The target is a class II aldolase/adducin N-terminal domain-containing protein from Spirochaetota.

Target sequence: MAEGILKFTVENRRPGPLLALEDYQGIEAIRSRLWQLRLIGHDKQADVGYGNISQRGSSGGFVISGTQTGHKAILDSGDYVVVDDWDFSHNSVSCTGPCLPSSEALSHAALYRRPDVGGVIHVHSRVLWDGLIKAGTLCTDDHIAYGSEALYRRLADLAGTGTSASPGGSGQAESAPDTGSPDLPLVIVTKGHQDGVFVAGRDLVEAYEAIVSLLG

Starting minibinder: MSESDEQKRKKVEQNLLFIEMDIEFIKWGLENPEKGDFSPEDIIELFKRIISNAEEAKELIKKLR

The two are predicted to dock like this:
């Protein structure tokens, strides 16, 4: 899987100012730890980065690691970008920052439809992936490909935000699904994206601690 | 509207967590010099992050009622 290839359209990319340290330092503290654990990284043989991380922004949208950043142990302000808006039906994002957002940006956006989600982590690990499938963890279907509208819709369904009319940007309110929405932190295995696992938490620390707990 | 004392204490706890993570990352880097994409410059950056988190925590403690 070439996770580094963008399959969505970037409609309103603004260069914008670099993020201030306080806007990304907490994200990067956790990302760099995940890099040390080889859950976010770069596959030298395939020449592709894997894994990405985001945090809900204070003014809407979310801050996410940029595309092709997995080879770096430590990112700086040039490697983070704000996703301001998105449209699942047109497979598009609007963003502000010095780089393009992660190829998984719309997968993160799907999970942020839950207003209580404040942080989203996407990691790759064969050991976690195999063990979580065996344990019966929430999974996408194996035919749902990376970077597809079907993936975003399935992630939203599994998170409990439903399949009502085409989802819009972050500002569109939906009627809450039934009280059957799963608790946070939420772990979802992407069967159609080998080794891929998404974890959503009320904040990034909660999501990170869930991953560490799963590592045992 | 100012942050509550509870919110400030939780932020200080987060600063401490991040300091602990960076200390462990530095130790790992010092023990494993052959880790290709991890360099002495990265270790220097981790020390800068520790200092930044410590300064933030100190300023938050000063503001507790």
């Amino acid at each position: 899987m070439a996770e580094g290839i963008l399959k969505f359209t970037v409609e309103n990319r603004r260069p914008g100012p670099l993020l201030a340290l306080e806007d990304y330092q907490g994200i990067e503290a956790i990302r760099s730890r995940l890099w040390q654990l080889r859950l976010i990284g770069h596959d030298k043989q395939a020449d592709v980065g894997y894994g990405n991380i985001s945090q809900r922004g204070s003014s809407g949208g979310f801050v996410i690691s940029g595309t092709q950043t997995g080879h770096k142990a430590i990112l700086d302000s040039g490697d983070y970008v704000v996703v301001d808006d998105w449209d699942f039906s047109h497979n598009s994002v609007s963003c502000t920052g010095p780089c393009l957002p992660s190829s998984e940006a719309l997968s993160h956006a799907a999970l942020y439809r839950r207003p209580d989600v404040g942080g989203v982590i996407h990691v790759h690990s064969r050991v976690l992936w195999d063990g979580l499938i065996k344990a019966g963890t929430l999974c996408t279907d194996d035919h749902i490909a990376y970077g597809s509208e079907a993936l975003y819709r399935r992630l939203a369904d599994l998170a409990g935000t439903g399949t009502s009319a085409s989802p819009g940007g972050s500002g569109q309110a939906e009627s809450a699904p039934d009280t059957g929405s799963p608790d946070l932190p939420l772990v979802i295995v992407t069967k159609g994206h080998q080794d891929g696992v998404f974890v959503a938490g009320r904040d990034l620390v909660e999501a990170y601690e869930a991953i560490v707990s799963l590592l045992g | 509207m100012s942050e509550s004392d509870e919110q400030k204490r939780k932020k200080v706890e987060q600063n401490l967590l991040f300091i602990e993570m960076d200390i462990e990352f530095i130790k790992w880097g010092l023990e494993n010099p052959e880790k290709g994409d991890f360099s002495p410059e990265d270790i220097i950056e981790l020390f800068k992050r520790i200092i930044s988190n410590a300064e933030e925590a100190k300023e938050l403690i000063k503001k507790l009622r």

The structures and binding effects described here may be plausible, but all are computed, not measured.

## Variant 1

Q: In the starting binder, our baseline, Phe18 on helix 1 rests against the target's Gly26, Ala29, Ile30 and Val205, and Leu46 on helix 2 meets target Ile74. What does Phe18→Leu + Leu46→Arg do?

A: The variant ranks far lower, with no reliable placement on the target. Shrinking one nonpolar side chain and charging another may weaken both contact patches.

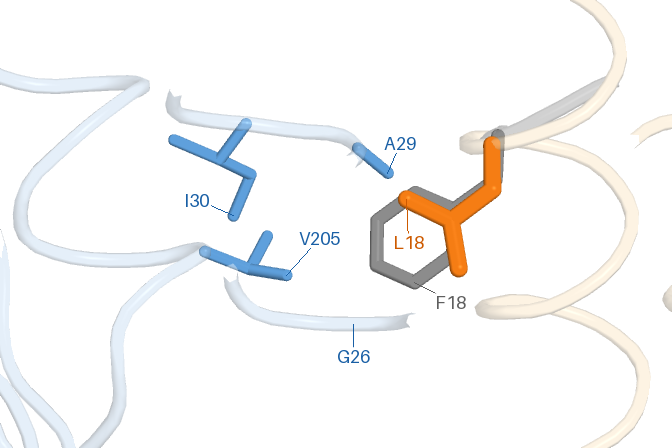
Phe18→Leu, overlaid on the baseline's pose near target Gly26, Ala29, Ile30 and Val205, with the old side chain gray, the new one orange and target residues blue. In every panel, a dashed line is a polar contact in that particular model; the text counts only contacts that most of the models share.

## Variant 2

Q: Binder Asp42 also lies against target Ile74. How does Phe18→Lys + Asp42→Asn fare?

A: By the model, it is much less likely to bind, and its position is uncertain. Lysine probably suits the nonpolar patch under Phe18 poorly, though Asn42 may contribute.

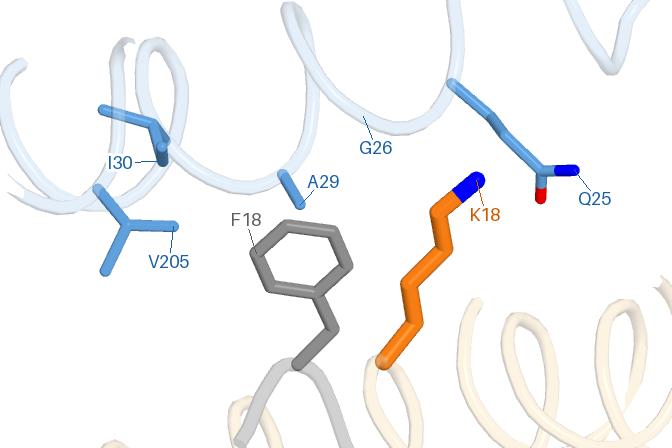
Phe18→Lys with target Gln25, Gly26, Ala29, Ile30 and Val205.

## Variant 3

Q: Binder Trp28 covers target Trp35 and Gln36, while Phe38, in the binder's loop, touches target Trp35 and Ala73. What follows from Trp28→Ser + Phe38→Tyr?

A: The ranking falls steeply. Ser28 hydrogen-bonds to Gln36 but leaves Trp35, and Tyr38 keeps Trp35 but loses Ala73. A hydrogen bond may be poor compensation for a large aromatic surface.

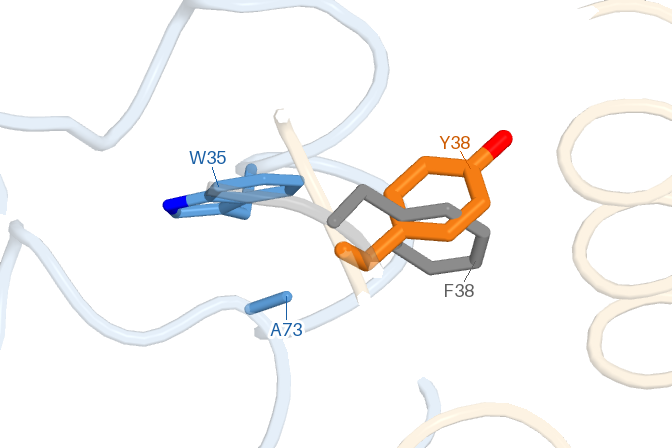
Phe38→Tyr beside target Trp35 and Ala73.

## Variant 4

Q: Binder Phe25 sits against target Ser32, Trp35 and Gln36. What happens with Phe18→Leu + Phe25→Tyr?

A: This pair ranks far below the baseline, without a dependable docking arrangement. Leucine may underfill the Phe18 site, or tyrosine's hydroxyl may be hard to accommodate.

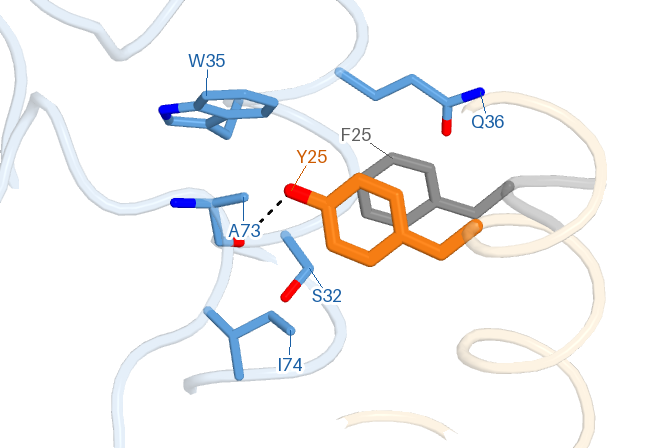
Phe25→Tyr among target Ser32, Trp35, Gln36, Ala73 and Ile74.

## Variant 5

Q: Binder Glu24 only grazes target Arg33 and Gln36. What about Phe18→Asp + Glu24→Arg?

A: Binding is predicted to be much less likely, and no clear pose emerges. Burying aspartate against a nonpolar patch is probably costly, and Arg24 could repel Arg33.

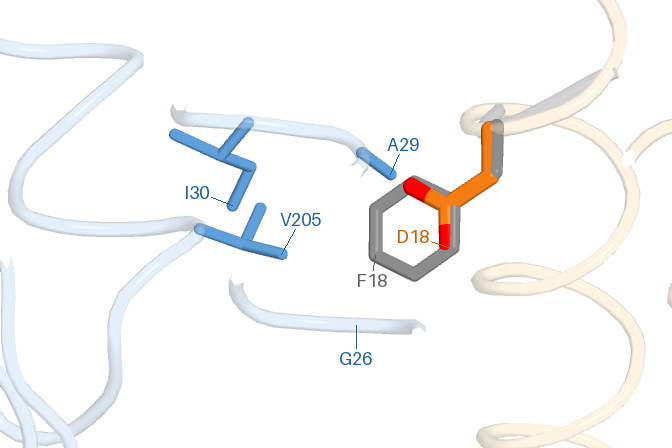
Phe18→Asp, overlaid on the baseline's pose, with target Gly26, Ala29, Ile30 and Val205.

## Variant 6

Q: Binder Glu56 makes slight contact with target Gln25. Where does Phe18→Met + Glu56→Asn land?

A: It ranks far lower, and the model cannot place it with confidence. Methionine is nonpolar too, so the patch may need the ring's broad, rigid shape, although Phe18 has never changed alone.

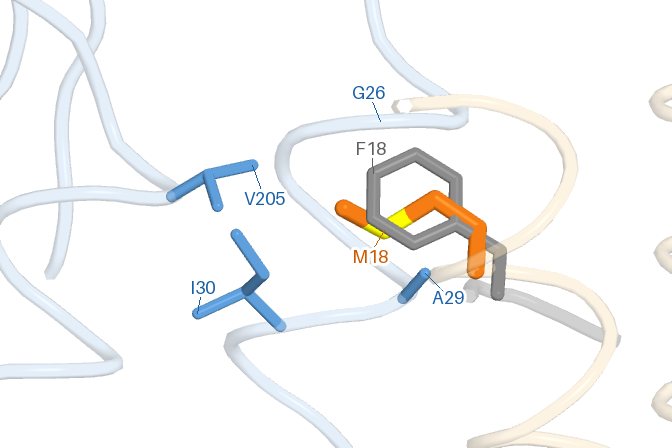
Phe18→Met facing target Gly26, Ala29, Ile30 and Val205.

## Variant 7

Q: Binder Gln14 touches target Val205, and binder Arg49 forms a salt bridge with target Glu28 and a hydrogen bond to Ser32. What comes of Gln14→Asp + Arg49→Met?

A: The variant ranks far higher and becomes the baseline. Met49 lies against Glu28, while Asp14 sits near the like charge of target Asp203. Binder Met21 gains target Ala29 and Ile30, and binder Phe25 gains Ile74, though Phe38 loses Trp35.

The Asp14 contact does not explain the gain. Perhaps replacing a bulky, charged arginine lets the helices settle more snugly, but neither mutation is tested alone.

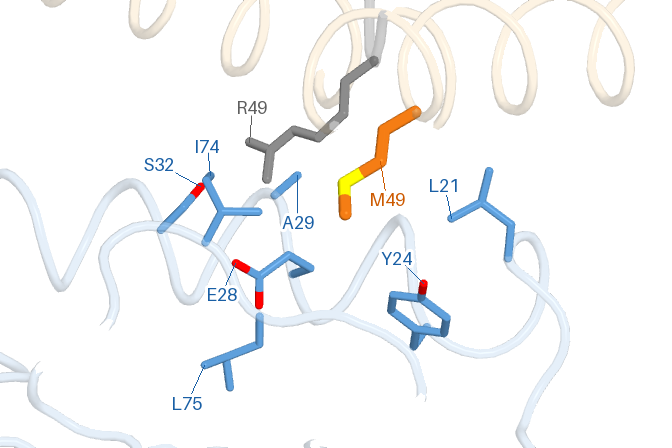
Arg49→Met among target Leu21, Tyr24, Glu28, Ala29, Ser32, Ile74 and Leu75.

## Variant 8

Q: In this baseline, the binder's loop residue Asp37 brushes target Ala73, and Asp42 still meets Ile74. What does Asp37→Phe + Asp42→Glu bring?

A: The model finds it much less likely to bind and gives no trustworthy pose. The old contacts explain little, but aspartates often stabilize turns and helix starts, so the binder's own shape may suffer.

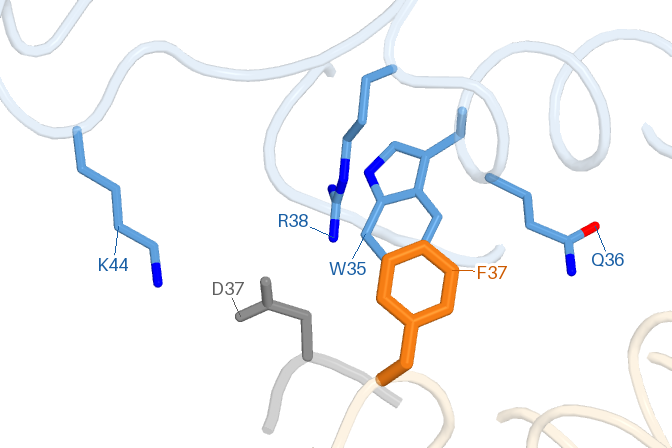
Asp37→Phe, overlaid on the baseline's pose, with target Trp35, Gln36, Arg38 and Lys44.

## Variant 9

Q: Binder Asp22 and Lys48 only skim target Ala29 and Leu21, respectively. What is the effect of Asp22→Ala + Lys48→Arg?

A: The ranking drops sharply. Ala22 has no consistent target contact, Arg48 still skims Leu21, and binder Asn53 loses its packing against target Gln25. These small changes do not readily explain so large a fall.

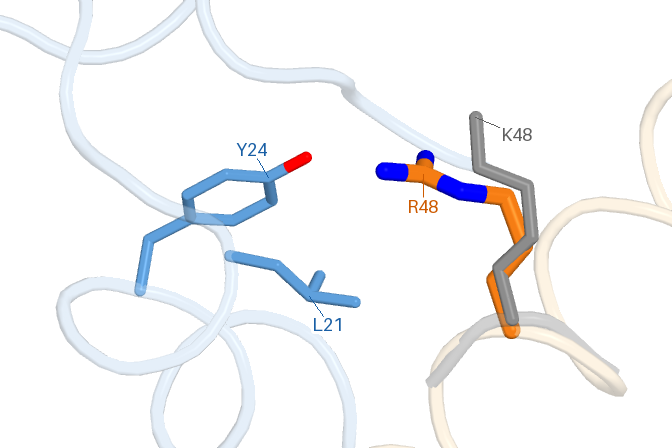
Lys48→Arg near target Leu21 and Tyr24.

## Variant 10

Q: Binder Met21 now contacts target Ala29, Ile30 and Tyr208, and Phe25 spans target Ser32, Trp35, Gln36, Ala73 and Ile74. How does Met21→Lys + Phe25→Tyr compare?

A: It ranks far lower, with its placement unresolved. Both mutations add polar groups to the middle of the interface, where shedding water is probably costly.

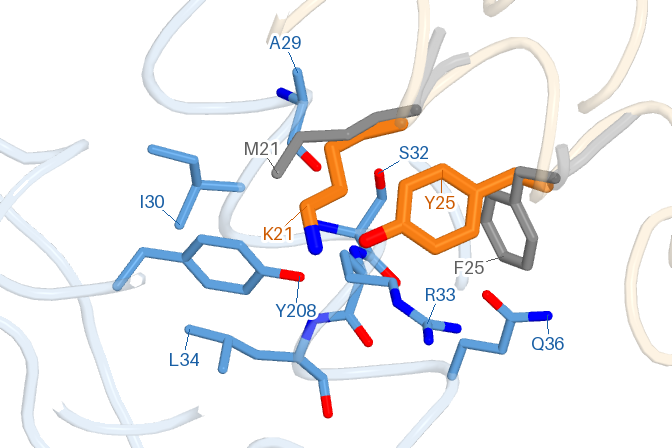
Met21→Lys + Phe25→Tyr, overlaid on the baseline's pose, with target Ala29, Ile30, Ser32, Arg33, Leu34, Gln36 and Tyr208.

## Variant 11

Q: Binder Met49 rests on target Glu28, and Asp37 lightly touches Ala73. What about Asp37→Asn + Met49→Arg?

A: By the model, this variant is less likely to bind. Arg49 lies against Glu28 and restores the salt bridge, while Asn37 grazes target His71 and Ala73. Together with variant 7, this suggests that methionine fits here better than arginine, although Asn37 may share the blame.

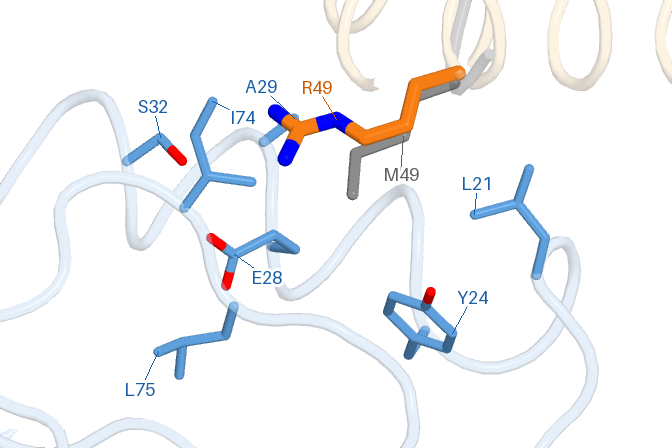
Met49→Arg amid target Leu21, Tyr24, Glu28, Ala29, Ser32, Ile74 and Leu75.

## Variant 12

Q: Binder Leu17 joins Phe18 in covering target Val205. What results from Leu17→Ala + Phe18→Ile?

A: It falls far down the ranking, and the model settles on no convincing pose. Both side chains shrink, probably leaving the nonpolar patch around Val205 poorly covered.

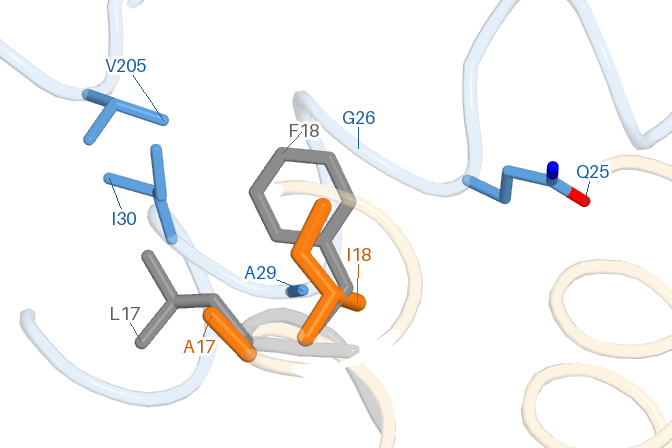
Leu17→Ala + Phe18→Ile, overlaid on the baseline's pose, with target Gln25, Gly26, Ala29, Ile30 and Val205.

## Variant 13

Q: Binder Lys10 forms a salt bridge with target Asp203, while Glu24 has no lasting target contact. What does Lys10→Glu + Glu24→Gln do?

A: Predicted binding becomes much less likely, and the docking is uncertain. Glu10 would trade attraction to Asp203 for repulsion, with binder Asp14 already nearby. That is the likelier cause, though Gln24 cannot be excluded.

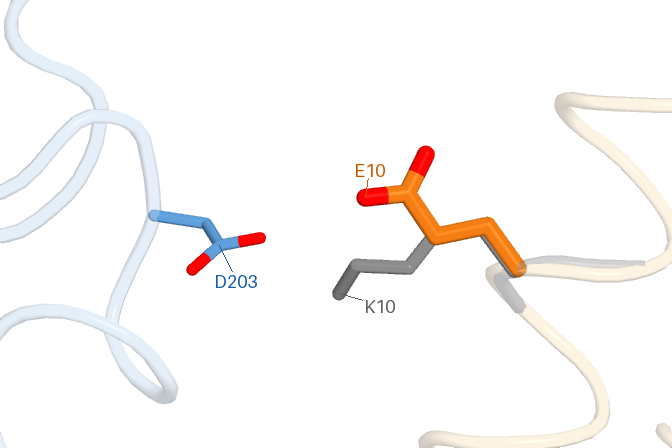
Lys10→Glu, overlaid on the baseline's pose, near target Asp203.

## Variant 14

Q: Binder Met21 lies against target Ala29, Ile30 and Tyr208, and Glu45 just reaches target Ile74 and Asp76. How does Met21→Leu + Glu45→Leu fare?

A: It ranks higher and is carried forward as the baseline. Leu21 keeps Ala29 and Ile30 and trades Tyr208 for Arg33. Leu45 rests against Asp76, and binder Asp14 gains contact with Val205. Leucine may fill position 21 with less flexibility, and removing Glu45 may relieve repulsion from Asp76; either or both could help.

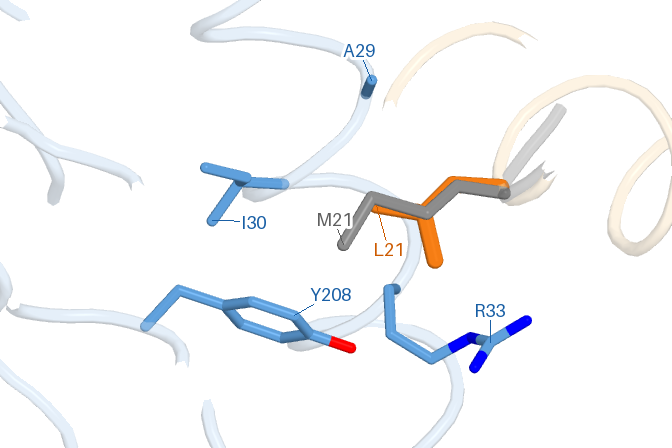
Met21→Leu with target Ala29, Ile30, Arg33 and Tyr208.

## Variant 15

Q: Binder Phe25 still spans target Ser32, Trp35, Gln36, Ala73 and Ile74, and Lys48 brushes target Leu21. What happens with Phe25→Ile + Lys48→Glu?

A: The ranking is about the same, so the baseline stays. Ile25 keeps only Ser32 and Gln36, and Glu48 remains at the fringe by Leu21. Position 25 apparently can manage with a smaller nonpolar side chain, unless the two mutations offset each other.

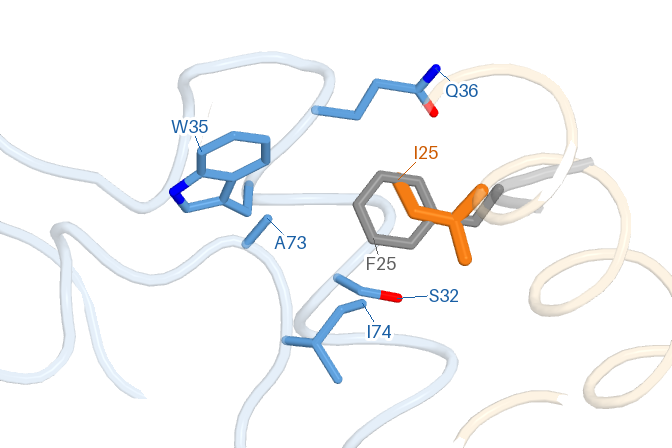
Phe25→Ile beside target Ser32, Trp35, Gln36, Ala73 and Ile74.

## The resulting design

The best design is variant 14, carrying Gln14→Asp + Met21→Leu + Glu45→Leu + Arg49→Met. It ranks far higher than the start, and its interface is predicted with confidence.

Final sequence: MSESDEQKRKKVEDNLLFIELDIEFIKWGLENPEKGDFSPEDIILLFKMIISNAEEAKELIKKLR

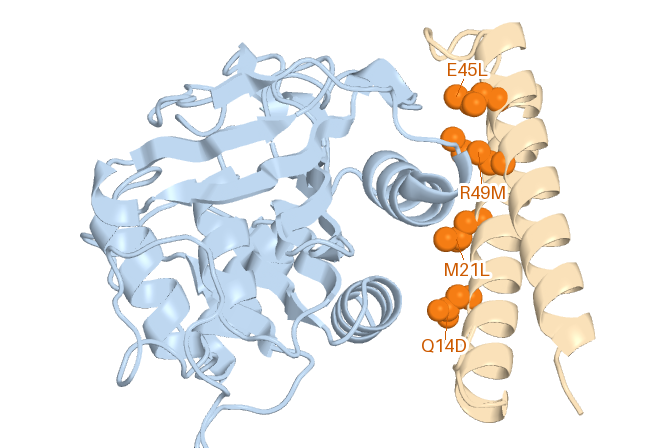
The final complex, with the target pale blue, the binder pale orange and side chains that differ from the start as orange spheres.

## What the target wants

The predictions favor a nonpolar face on binder helix 1. Leu17 and Phe18 cover target Val205, Phe18 and Leu21 cover Ala29 and Ile30, and Phe25 and Trp28 meet Trp35 and Gln36. Phenylalanine looks especially important at 18, where every variant with a replacement ranks far lower, while 25 appears to accept isoleucine. At the edge, a positive Lys10 complements target Asp203.

In the binder's loop and helix 2, Phe38, Asp42 and Leu46 gather around target Ile74. The model favors designs with uncharged, nonpolar residues at 45 and 49, even beside the target's acidic Asp76 and Glu28. In the final design, Met49 also reaches target Leu21, Tyr24 and Gln25, and the polar Ser52, Asn53 and Glu56 hydrogen-bond to Gln25.

Since all mutations come in pairs, the warnings are inferences. The predictions argue against charge at binder positions 18, 21 and 46, tyrosine at 25, small residues at 17 and 28, and an acid at 10. They also urge care with Asp22, Asp37 and Asp42, and against assuming that a salt bridge at 49 beats a close nonpolar fit.